# Reading a minibinder interface through its mutants

The target is a protein tyrosine phosphatase.

Target sequence: MTFQAPYKVLCVCLGNICRSPTAEVVLQHACQQRGLNVWVDSAGTSNYHPNKAPDIRSQQHAKQRGYDISSLRARQIQLADFANFDLILAMDLDNLKDLQKLQQQAQQQYAHHLKADVALMSAHDPAYCGQAVPDPYYGAAQDFERVLDQCESSSAAWAAVLAQDLQSNAVK

Starting binder sequence: GYREYVRRLRALRRLLRKSGGNPAYRDELAEAVRRVFRALGLNVEFTEEQLDFLIAWFPKAFARGSSPDQIEAQVRLMVKN

Predicted structure:
């Protein structure tokens, strides 16, 4: 028997306390429902919340849908993540711009080992394509529900794309 | 069987909590990971890099509240016959 490492995805927002921890568990769930060998993690572009638990409102809304994010802890993305992950997903356009800058820096340090593709969370989602997952931090309950709605929709789209790519690996 | 798998999984969880990320526990954690796979009947020869990945993987799975059945399903996706 041989070990087969998972395909690795990193979900990224600004603070890693509201959106990207939610996207992490929702995408992991969607991949697991399809039987995909996928590992999902999350990080922030900032260091505003090092080692902090997700926002309590994000935890409550996720829990109502059967997702537990309470034990996740915030961290800042590192240049090494661009070598360690296969796909990095930005929650919004500002996150995408920051990731593209960091990817250029990572290219200088990890040229032969750089493997991450960078994309928007909504990139393959017919319902939300091109749209940000809006930051719910200053919002009300409906804004946290919107994060979950968008993460579930876009995660289903990504899981479908990954199912085609990974289950047809012999074709690629 | 299944009862031994659950016992080994709980032992790994306790060791992860005890270690607190201290690299001095790395060899004990690697052996605990091997015991979880053996309890599932998965006889895998791991590289050190694969064991380091799994030592990081299990804490995240536990943090998500994964059941022993869910963890077993995910672990079996990482092994080919």
């Amino acid at each position: 028997m041989t070990f087969q490492a998972p395909y690795k995805v990193l979900c990224v927002c600004l603070g890693n306390i509201c959106r990207s921890p939610t996207a992490e568990v929702v995408l992991q769930h969607a991949c697991q429902q399809r039987g995909l060998n996928v590992w999902v993690d999350s990080a922030g572009t900032s260091n505003y919340h090092p080692n902090k638990a997700p926002d309590i409102r994000s935890q409550q809304h996720a829990k109502q849908r059967g997702y537990d994010i309470s034990s996740l802890r915030a961290r800042q993305i590192q240049l090494a993540d661009f070598a360690n992950f296969d796909l990095i997903l930005a929650m919004d356009l500002d996150n995408l711009k920051d990731l593209q800058k960091l990817q250029q820096q990572a290219q200088q340090q990890y040229a032969h080992h750089l493997k991450a593709d960078v994309a928007l969370m909504s990139a393959h989602d017919p319902a939300y394509c091109g749209q940000a997952v809006p930051d719910p931090y200053y919002g009300a309950a409906q804004d946290f529900e919107r994060v979950l709605d968008q993460c579930e929709s876009s995660s289903a789209a990504w899981a479908a794309v990954l199912a085609q790519d990974l289950q047809s690996n012999a074709v690629k | 069987g299944y009862r031994e798998y659950v016992r080994r999984l709980r032992a790994l969880r306790r060791l992860l909590r005890k270690s607190g990320g201290n690299p001095a526990y790395r060899d004990e954690l690697a052996e605990a990971v091997r015991r979880v796979f053996r309890a599932l009947g998965l006889n895998v020869e791991f590289t050190e890099e694969q064991l380091d990945f799994l030592i990081a993987w299990f804490p995240k799975a536990f943090a998500r509240g994964s059941s022993p059945d869910q963890i077993e399903a995910q672990v079996r996706l990482m092994v080919k016959n």

None of these binders has been made or tested; all structures and binding effects are computed predictions.

## Leu77 to Phe and Val79 to Leu

Q: If you try Leu77 to Phe and Val79 to Leu in the binder, what outcome for binding do you anticipate?

A: A large predicted decline, so the starting design stays. Binder Leu77, in helix 4, rests against target Gly35 and Asn37 and hydrogen-bonds through its backbone to Asn37. Binder Val79, in the following loop, touches target Met1. The mutant cannot be placed reliably on the target, so contacts cannot explain the decline or assign it to either replacement.

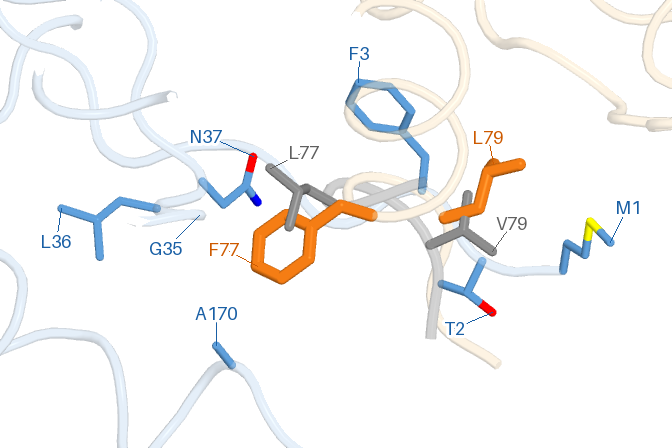
Leu77 to Phe and Val79 to Leu near target Met1, Gly35 and Asn37, with old side chains gray, new ones orange and target residues blue. In every panel, a dashed line is a polar contact in that particular model; only those that persist from model to model count as bonds in the text.

## Gln74 to Asn and Lys80 to Val

Q: Evaluate Gln74 to Asn with Lys80 to Val: better binder, worse binder, or equivalent?

A: About equivalent in the prediction, and neither is kept. In binder helix 4, the shorter Asn74 retains the hydrogen bond to target Gln32, though not the packing. Binder Val80, like the lysine, touches target Gln4 and bonds backbone to backbone with target Thr2, a link that needs no particular side chain.

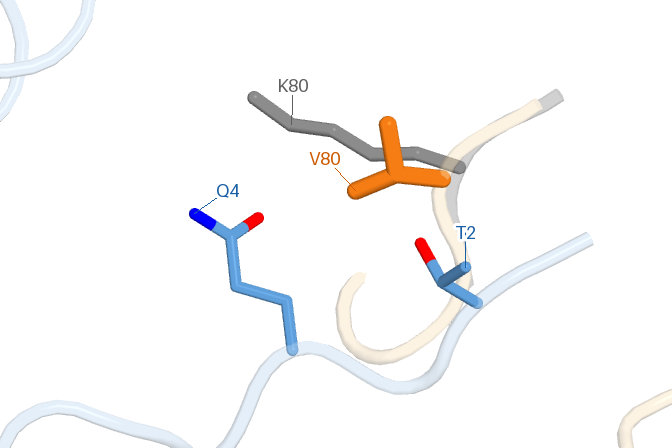
Lys80 to Val beside target Thr2 and Gln4.

## Ala63 to Leu

Q: Does Ala63 to Leu compromise recognition of the target?

A: No, predicted recognition is essentially unaffected, and the alanine stays. Binder Ala63, in helix 3, sits against target Ser71, which the larger leucine only grazes. Meanwhile, target Trp39 gains contact with binder Arg64 and loses it with binder Phe53. The extra bulk appears to bring no net benefit.

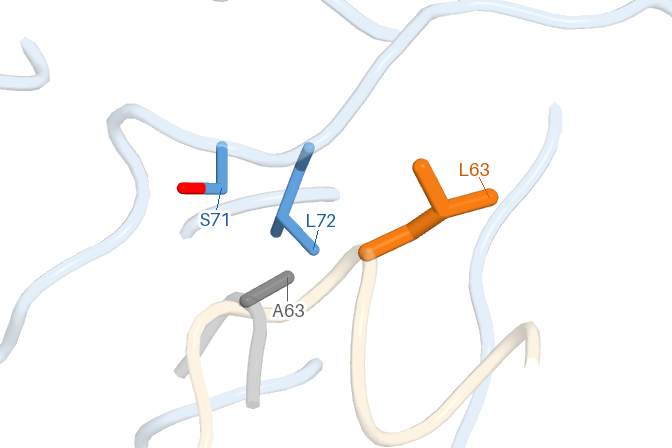
Ala63 to Leu beside target Ser71 and Leu72.

## Met78 to Ile

Q: Can you tell me if Met78 to Ile compromises binding?

A: Yes, predicted binding is compromised, so the methionine remains. At this position in binder helix 4, both residues touch target Phe3 and Pro6 and bond backbone to backbone with target Gln4. Elsewhere, binder Val44 loses target Phe3, while binder Leu77 gains target Leu36. Branched isoleucine may fit less easily than flexible methionine, but its own contacts do not explain the decline.

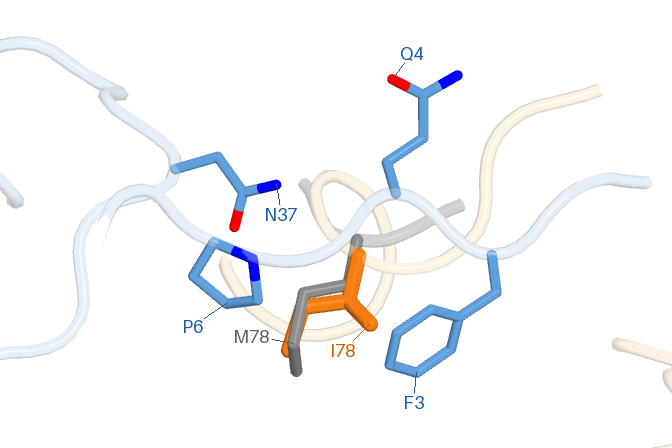
Met78 to Ile among target Phe3, Gln4, Pro6 and Asn37.

## Trp57 to Phe and Gln70 to Val

Q: What do Trp57 to Phe and Gln70 to Val do to affinity for the target?

A: They raise predicted affinity, and this mutant becomes the best design so far. In binder helix 3, Phe57 lies against target Trp39, as the tryptophan does. In helix 4, Val70 brushes target Gln32, whereas Gln70 has no lasting contact. The smaller ring may fit better, or the valine may help, but their effects cannot be separated.

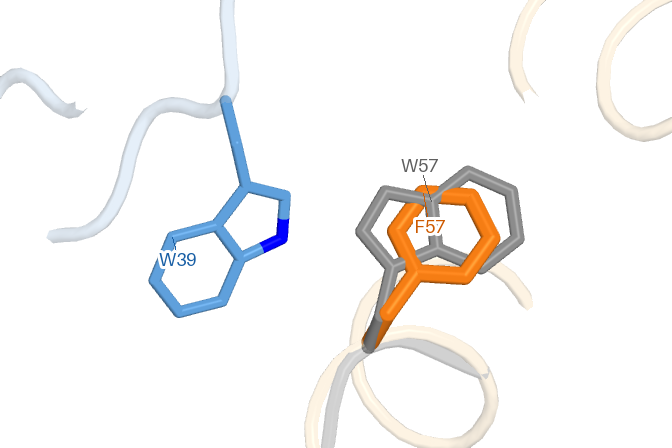
Trp57 to Phe beside target Trp39.

## Phe46 to Leu and Glu48 to Asp

Q: How does a mutant with Phe46 to Leu and Glu48 to Asp fare compared with the best design so far?

A: It is predicted to fare about equally and is set aside. Leu46 preserves the binder loop's contact with target Phe3, suggesting that a nonpolar side chain can serve here without a ring. Binder position 48, in helix 3, has no persistent contact with either acid in place. Binder Val44 also picks up target Met1.

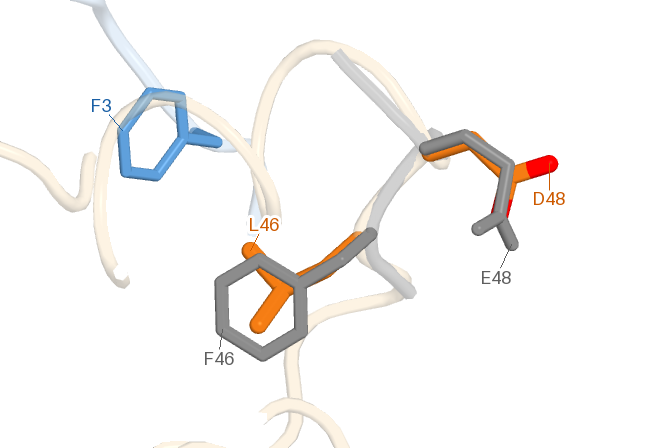
Phe46 to Leu and Glu48 to Asp, shown with target Phe3.

## Lys60 to Trp and Val70 to Gln

Q: What outcome for binding do you expect from Lys60 to Trp with Val70 to Gln?

A: A large computed decline, and both are dropped. Binder Lys60, in helix 3, forms salt bridges with target Glu24 and Asp41. Tryptophan hydrogen-bonds to target Glu24 and the Val40 backbone and touches target Gln28 and Trp39, but carries no charge. Binder Phe57 loses target Trp39, and binder Arg64 loses its contact with target Val25 and its hydrogen bond to target Gln28.

Restoring binder Gln70 also removes the light touch on target Gln32. Lost charge pairing is a likely cause, although this mutant does not isolate it.

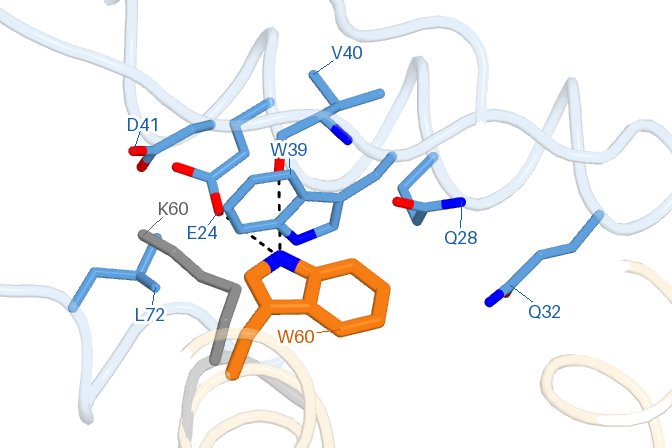
Lys60 to Trp among target Glu24, Gln28, Trp39, Val40 and Asp41.

## Leu77 to Ser

Q: Evaluate Leu77 to Ser: is the binder better, worse, or equivalent?

A: Worse, by prediction, so the leucine stays. Serine keeps the backbone hydrogen bond and contact with target Asn37 but no longer reaches target Gly35 and Leu36. Binder Met78 also loses target Pro6. A small polar side chain probably cannot reproduce leucine's fit against this target loop.

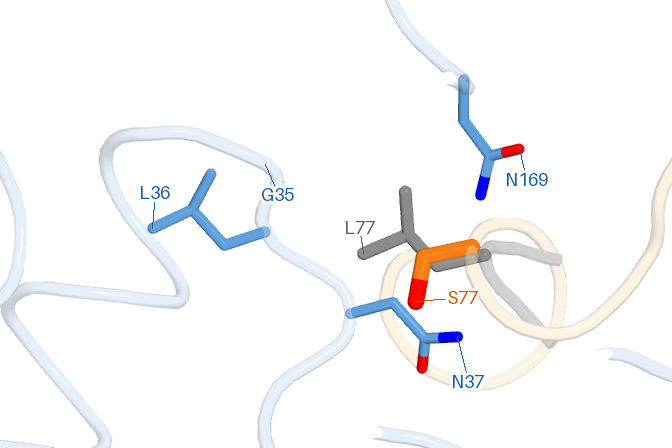
Leu77 to Ser beside target Gly35, Leu36 and Asn37.

## Ser66 to Gln

Q: Does Ser66 to Gln compromise recognition of the target?

A: No, predicted recognition improves, making this the best design so far. Ser66, in a binder loop, has no regular partner on the target, while glutamine just reaches target Gln28. A longer polar side chain may suit the gap to this target helix, though so faint a contact does not fully explain the gain.

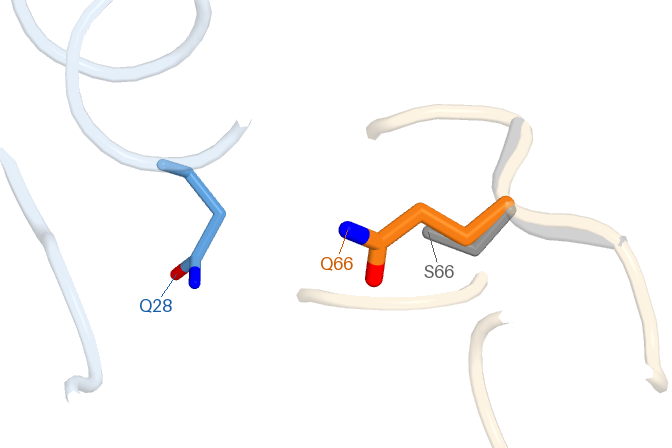
Ser66 to Gln near target Gln28.

## Lys80 to Gln

Q: Can you tell whether Lys80 to Gln compromises binding?

A: Predicted binding is intact and about the same, so Lys80 stays. Glutamine preserves the backbone hydrogen bond with target Thr2 and adds a contact with target Gln4, which lysine lacks in the best design so far. Together with the earlier valine, this suggests that the backbone matters most here.

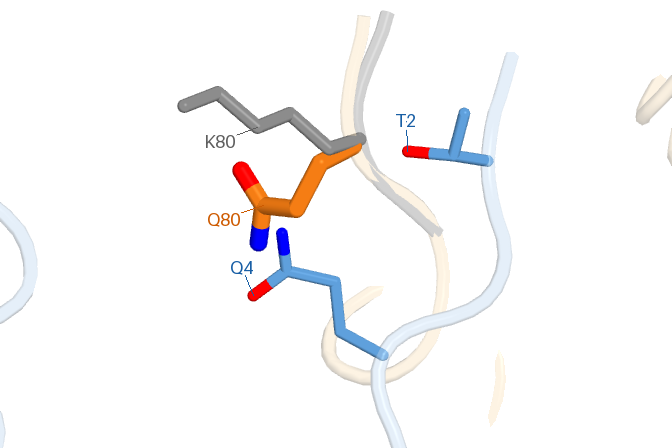
Lys80 to Gln beside target Thr2 and Gln4.

## Arg64 to Gln

Q: What does Arg64 to Gln do to affinity for the target?

A: It raises modelled affinity and is carried forward. In binder helix 3, glutamine trades arginine's salt bridge with target Glu24 for a hydrogen bond and gives up the hydrogen bond to target Gln28. It still nestles against target Glu24, Val25 and Gln28 and bonds to the target's Val40 backbone.

Nearby, binder Lys60 settles against target Asp41, and binder Gln66 gains a hydrogen bond to target Gln32 as binder Val70 loses touch with it. The smaller residue may let its neighbors sit better, outweighing the lost salt bridge.

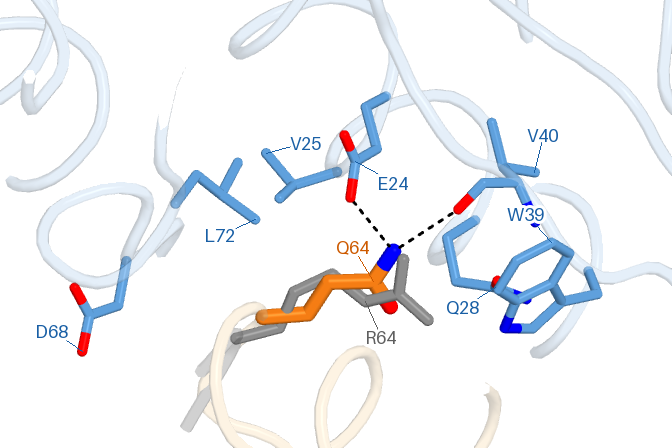
Arg64 to Gln among target Glu24, Val25, Gln28 and Val40.

## Lys60 to Tyr

Q: How does the Lys60 to Tyr mutant fare compared with the best design so far?

A: It is predicted to fare far worse, and the lysine stays. Tyrosine touches only target Gln28, giving up the salt bridges with target Glu24 and Asp41 and the contact with target Trp39. Binder Gln64 exchanges its hydrogen bond to target Glu24 for one to the target's Asp68 backbone. Binder Phe53 and Ala63 lose target Lys8 and Ser71, respectively. As with tryptophan, a neutral ring seems a poor substitute for a flexible positive charge at this acidic patch.

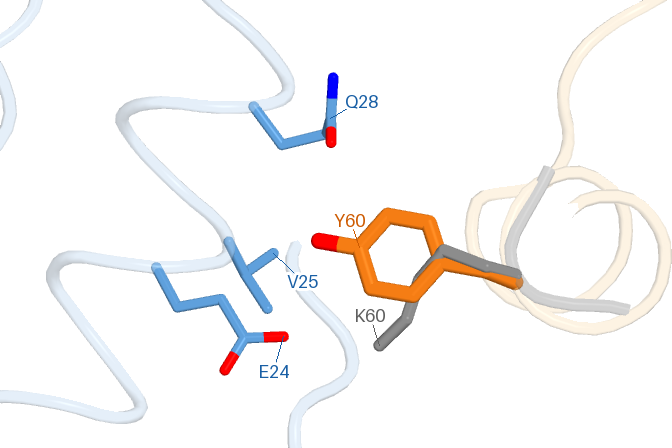
Lys60 to Tyr, with the old binder laid onto the new pose, near target Glu24, Val25 and Gln28.

## Gln50 to Asp and Gln66 to Asn

Q: If you try Gln50 to Asp and Gln66 to Asn, what do you anticipate for binding?

A: A predicted decline, so both glutamines remain. Asp50, in binder helix 3, still touches target Phe3 but brings a charge beside that nonpolar ring. The shorter binder Asn66 loses the hydrogen bond to target Gln32. Binder Lys60, Ala63 and Gln64 also lose packing with target Glu24, Ser71 and Val25, respectively. Either replacement, or both, could be responsible.

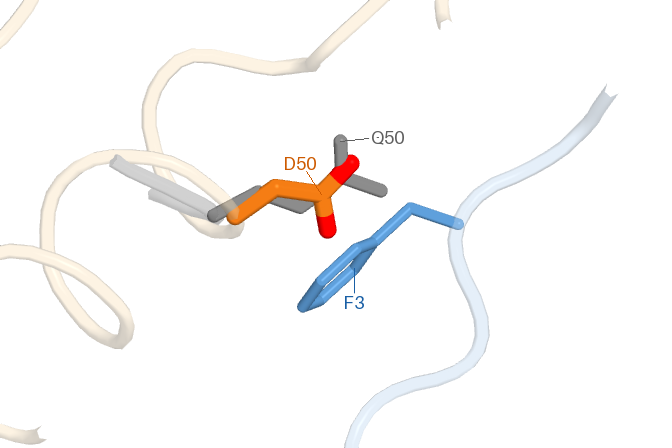
Gln50 to Asp beside target Phe3.

## Gln50 to Glu and Met78 to Asn

Q: Evaluate Gln50 to Glu with Met78 to Asn: better binder, worse binder, or equivalent?

A: A far worse binder in the prediction, and neither is kept. Binder Glu50 and Asn78 both still touch target Phe3. Asn78 adds hydrogen bonds to target Asn37 and the Gln4 backbone but loses target Pro6. Binder Phe53, Phe57 and Lys60 lose packing with target Lys8, Trp39 and Glu24, respectively, though Lys60 gains a bond to the target's Val40 backbone.

The new hydrogen bonds probably cannot repay the cost of added polarity on a nonpolar patch, but each replacement's share is unknown.

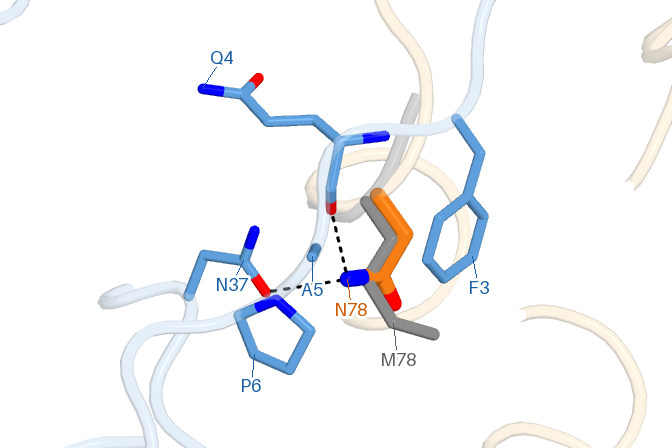
Met78 to Asn among target Phe3, Gln4, Pro6 and Asn37.

## Ala63 to Ile and Gln64 to Asn

Q: Do Ala63 to Ile and Gln64 to Asn compromise recognition of the target?

A: Yes, predicted recognition is severely compromised, and both are dropped. Binder Ile63 keeps target Ser71 but loses target Leu72. Binder Asn64 only skims target Glu24, Asp68 and Leu72, without glutamine's hydrogen bonds to target Glu24 and the Val40 backbone. Binder Gln66 also loses its bond to target Gln32. Asparagine may be too short, although isoleucine's branching could contribute.

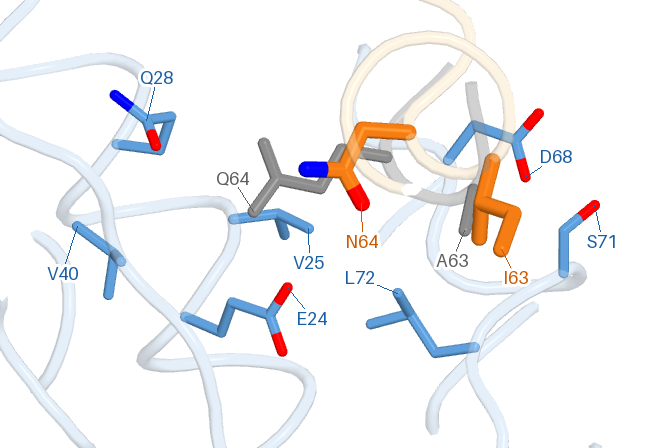
Ala63 to Ile and Gln64 to Asn near target Glu24, Val40, Asp68, Ser71 and Leu72.

## Leu77 to Arg

Q: Can you tell me if Leu77 to Arg compromises binding?

A: Yes, computed binding is greatly compromised, so the leucine stays. Arginine keeps leucine's contacts, adds target Leu36 and hydrogen-bonds to the target's Gly35 backbone. Yet binder Lys60 loses packing with target Glu24 and Asp41, and binder Ala63 loses target Ser71. The local contacts do not explain the decline; accommodating a long, charged side chain may unsettle the interface elsewhere.

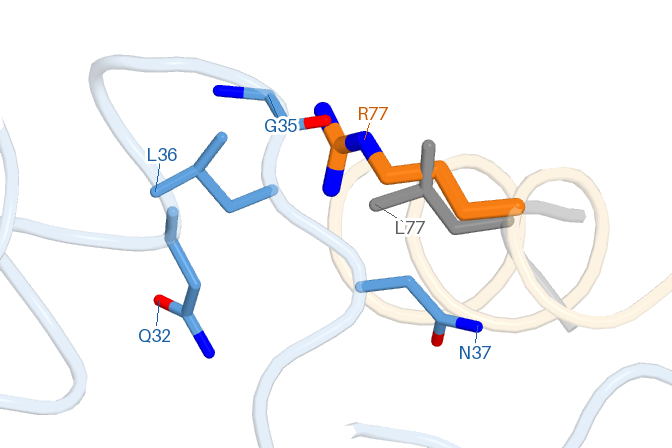
Leu77 to Arg near target Gln32, Gly35, Leu36 and Asn37.

## The resulting design

The best design overall carries Trp57 to Phe, Arg64 to Gln, Ser66 to Gln and Gln70 to Val. It is predicted to bind far better than the start, with a confidently modelled interface.

Final sequence: GYREYVRRLRALRRLLRKSGGNPAYRDELAEAVRRVFRALGLNVEFTEEQLDFLIAFFPKAFAQGQSPDVIEAQVRLMVKN

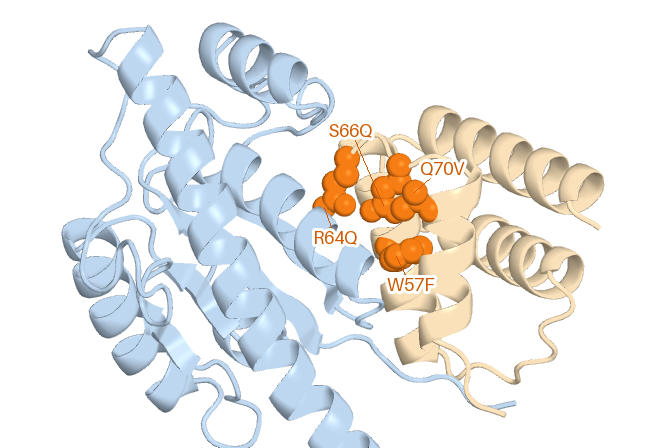
The final complex, with the target pale blue, the binder pale orange and side chains that differ from the start as orange spheres.

## What this target wants from a binder

At the target's polar patch, the predictions favor binder Lys60, whose charge pairs with target Glu24 and Asp41. They also favor glutamines at binder positions 64 and 66, the first reaching target Glu24 and the Val40 backbone, the second target Gln32. Alanine suffices at binder position 63.

Elsewhere, they favor well-fitted nonpolar side chains: binder Met78 on target Phe3 and Pro6, and binder Leu77 against target Gly35 and Asn37. Binder Phe53 and Phe57 meet target Trp39, while binder Val44, Phe46, Gln50, Phe53 and Leu54 surround target Phe3. Binder position 46 appears to tolerate leucine, and position 80, bonded through its backbone, accepts varied side chains.

In the binder, the predictions argue against aromatic rings at 60, serine or arginine at 77, and isoleucine at 78. Acids at 50, phenylalanine at 77, and asparagine at 64, 66 or 78 also look unfavorable, though each appears only alongside another replacement. A new hydrogen bond is best weighed against what the rest of the interface gives up.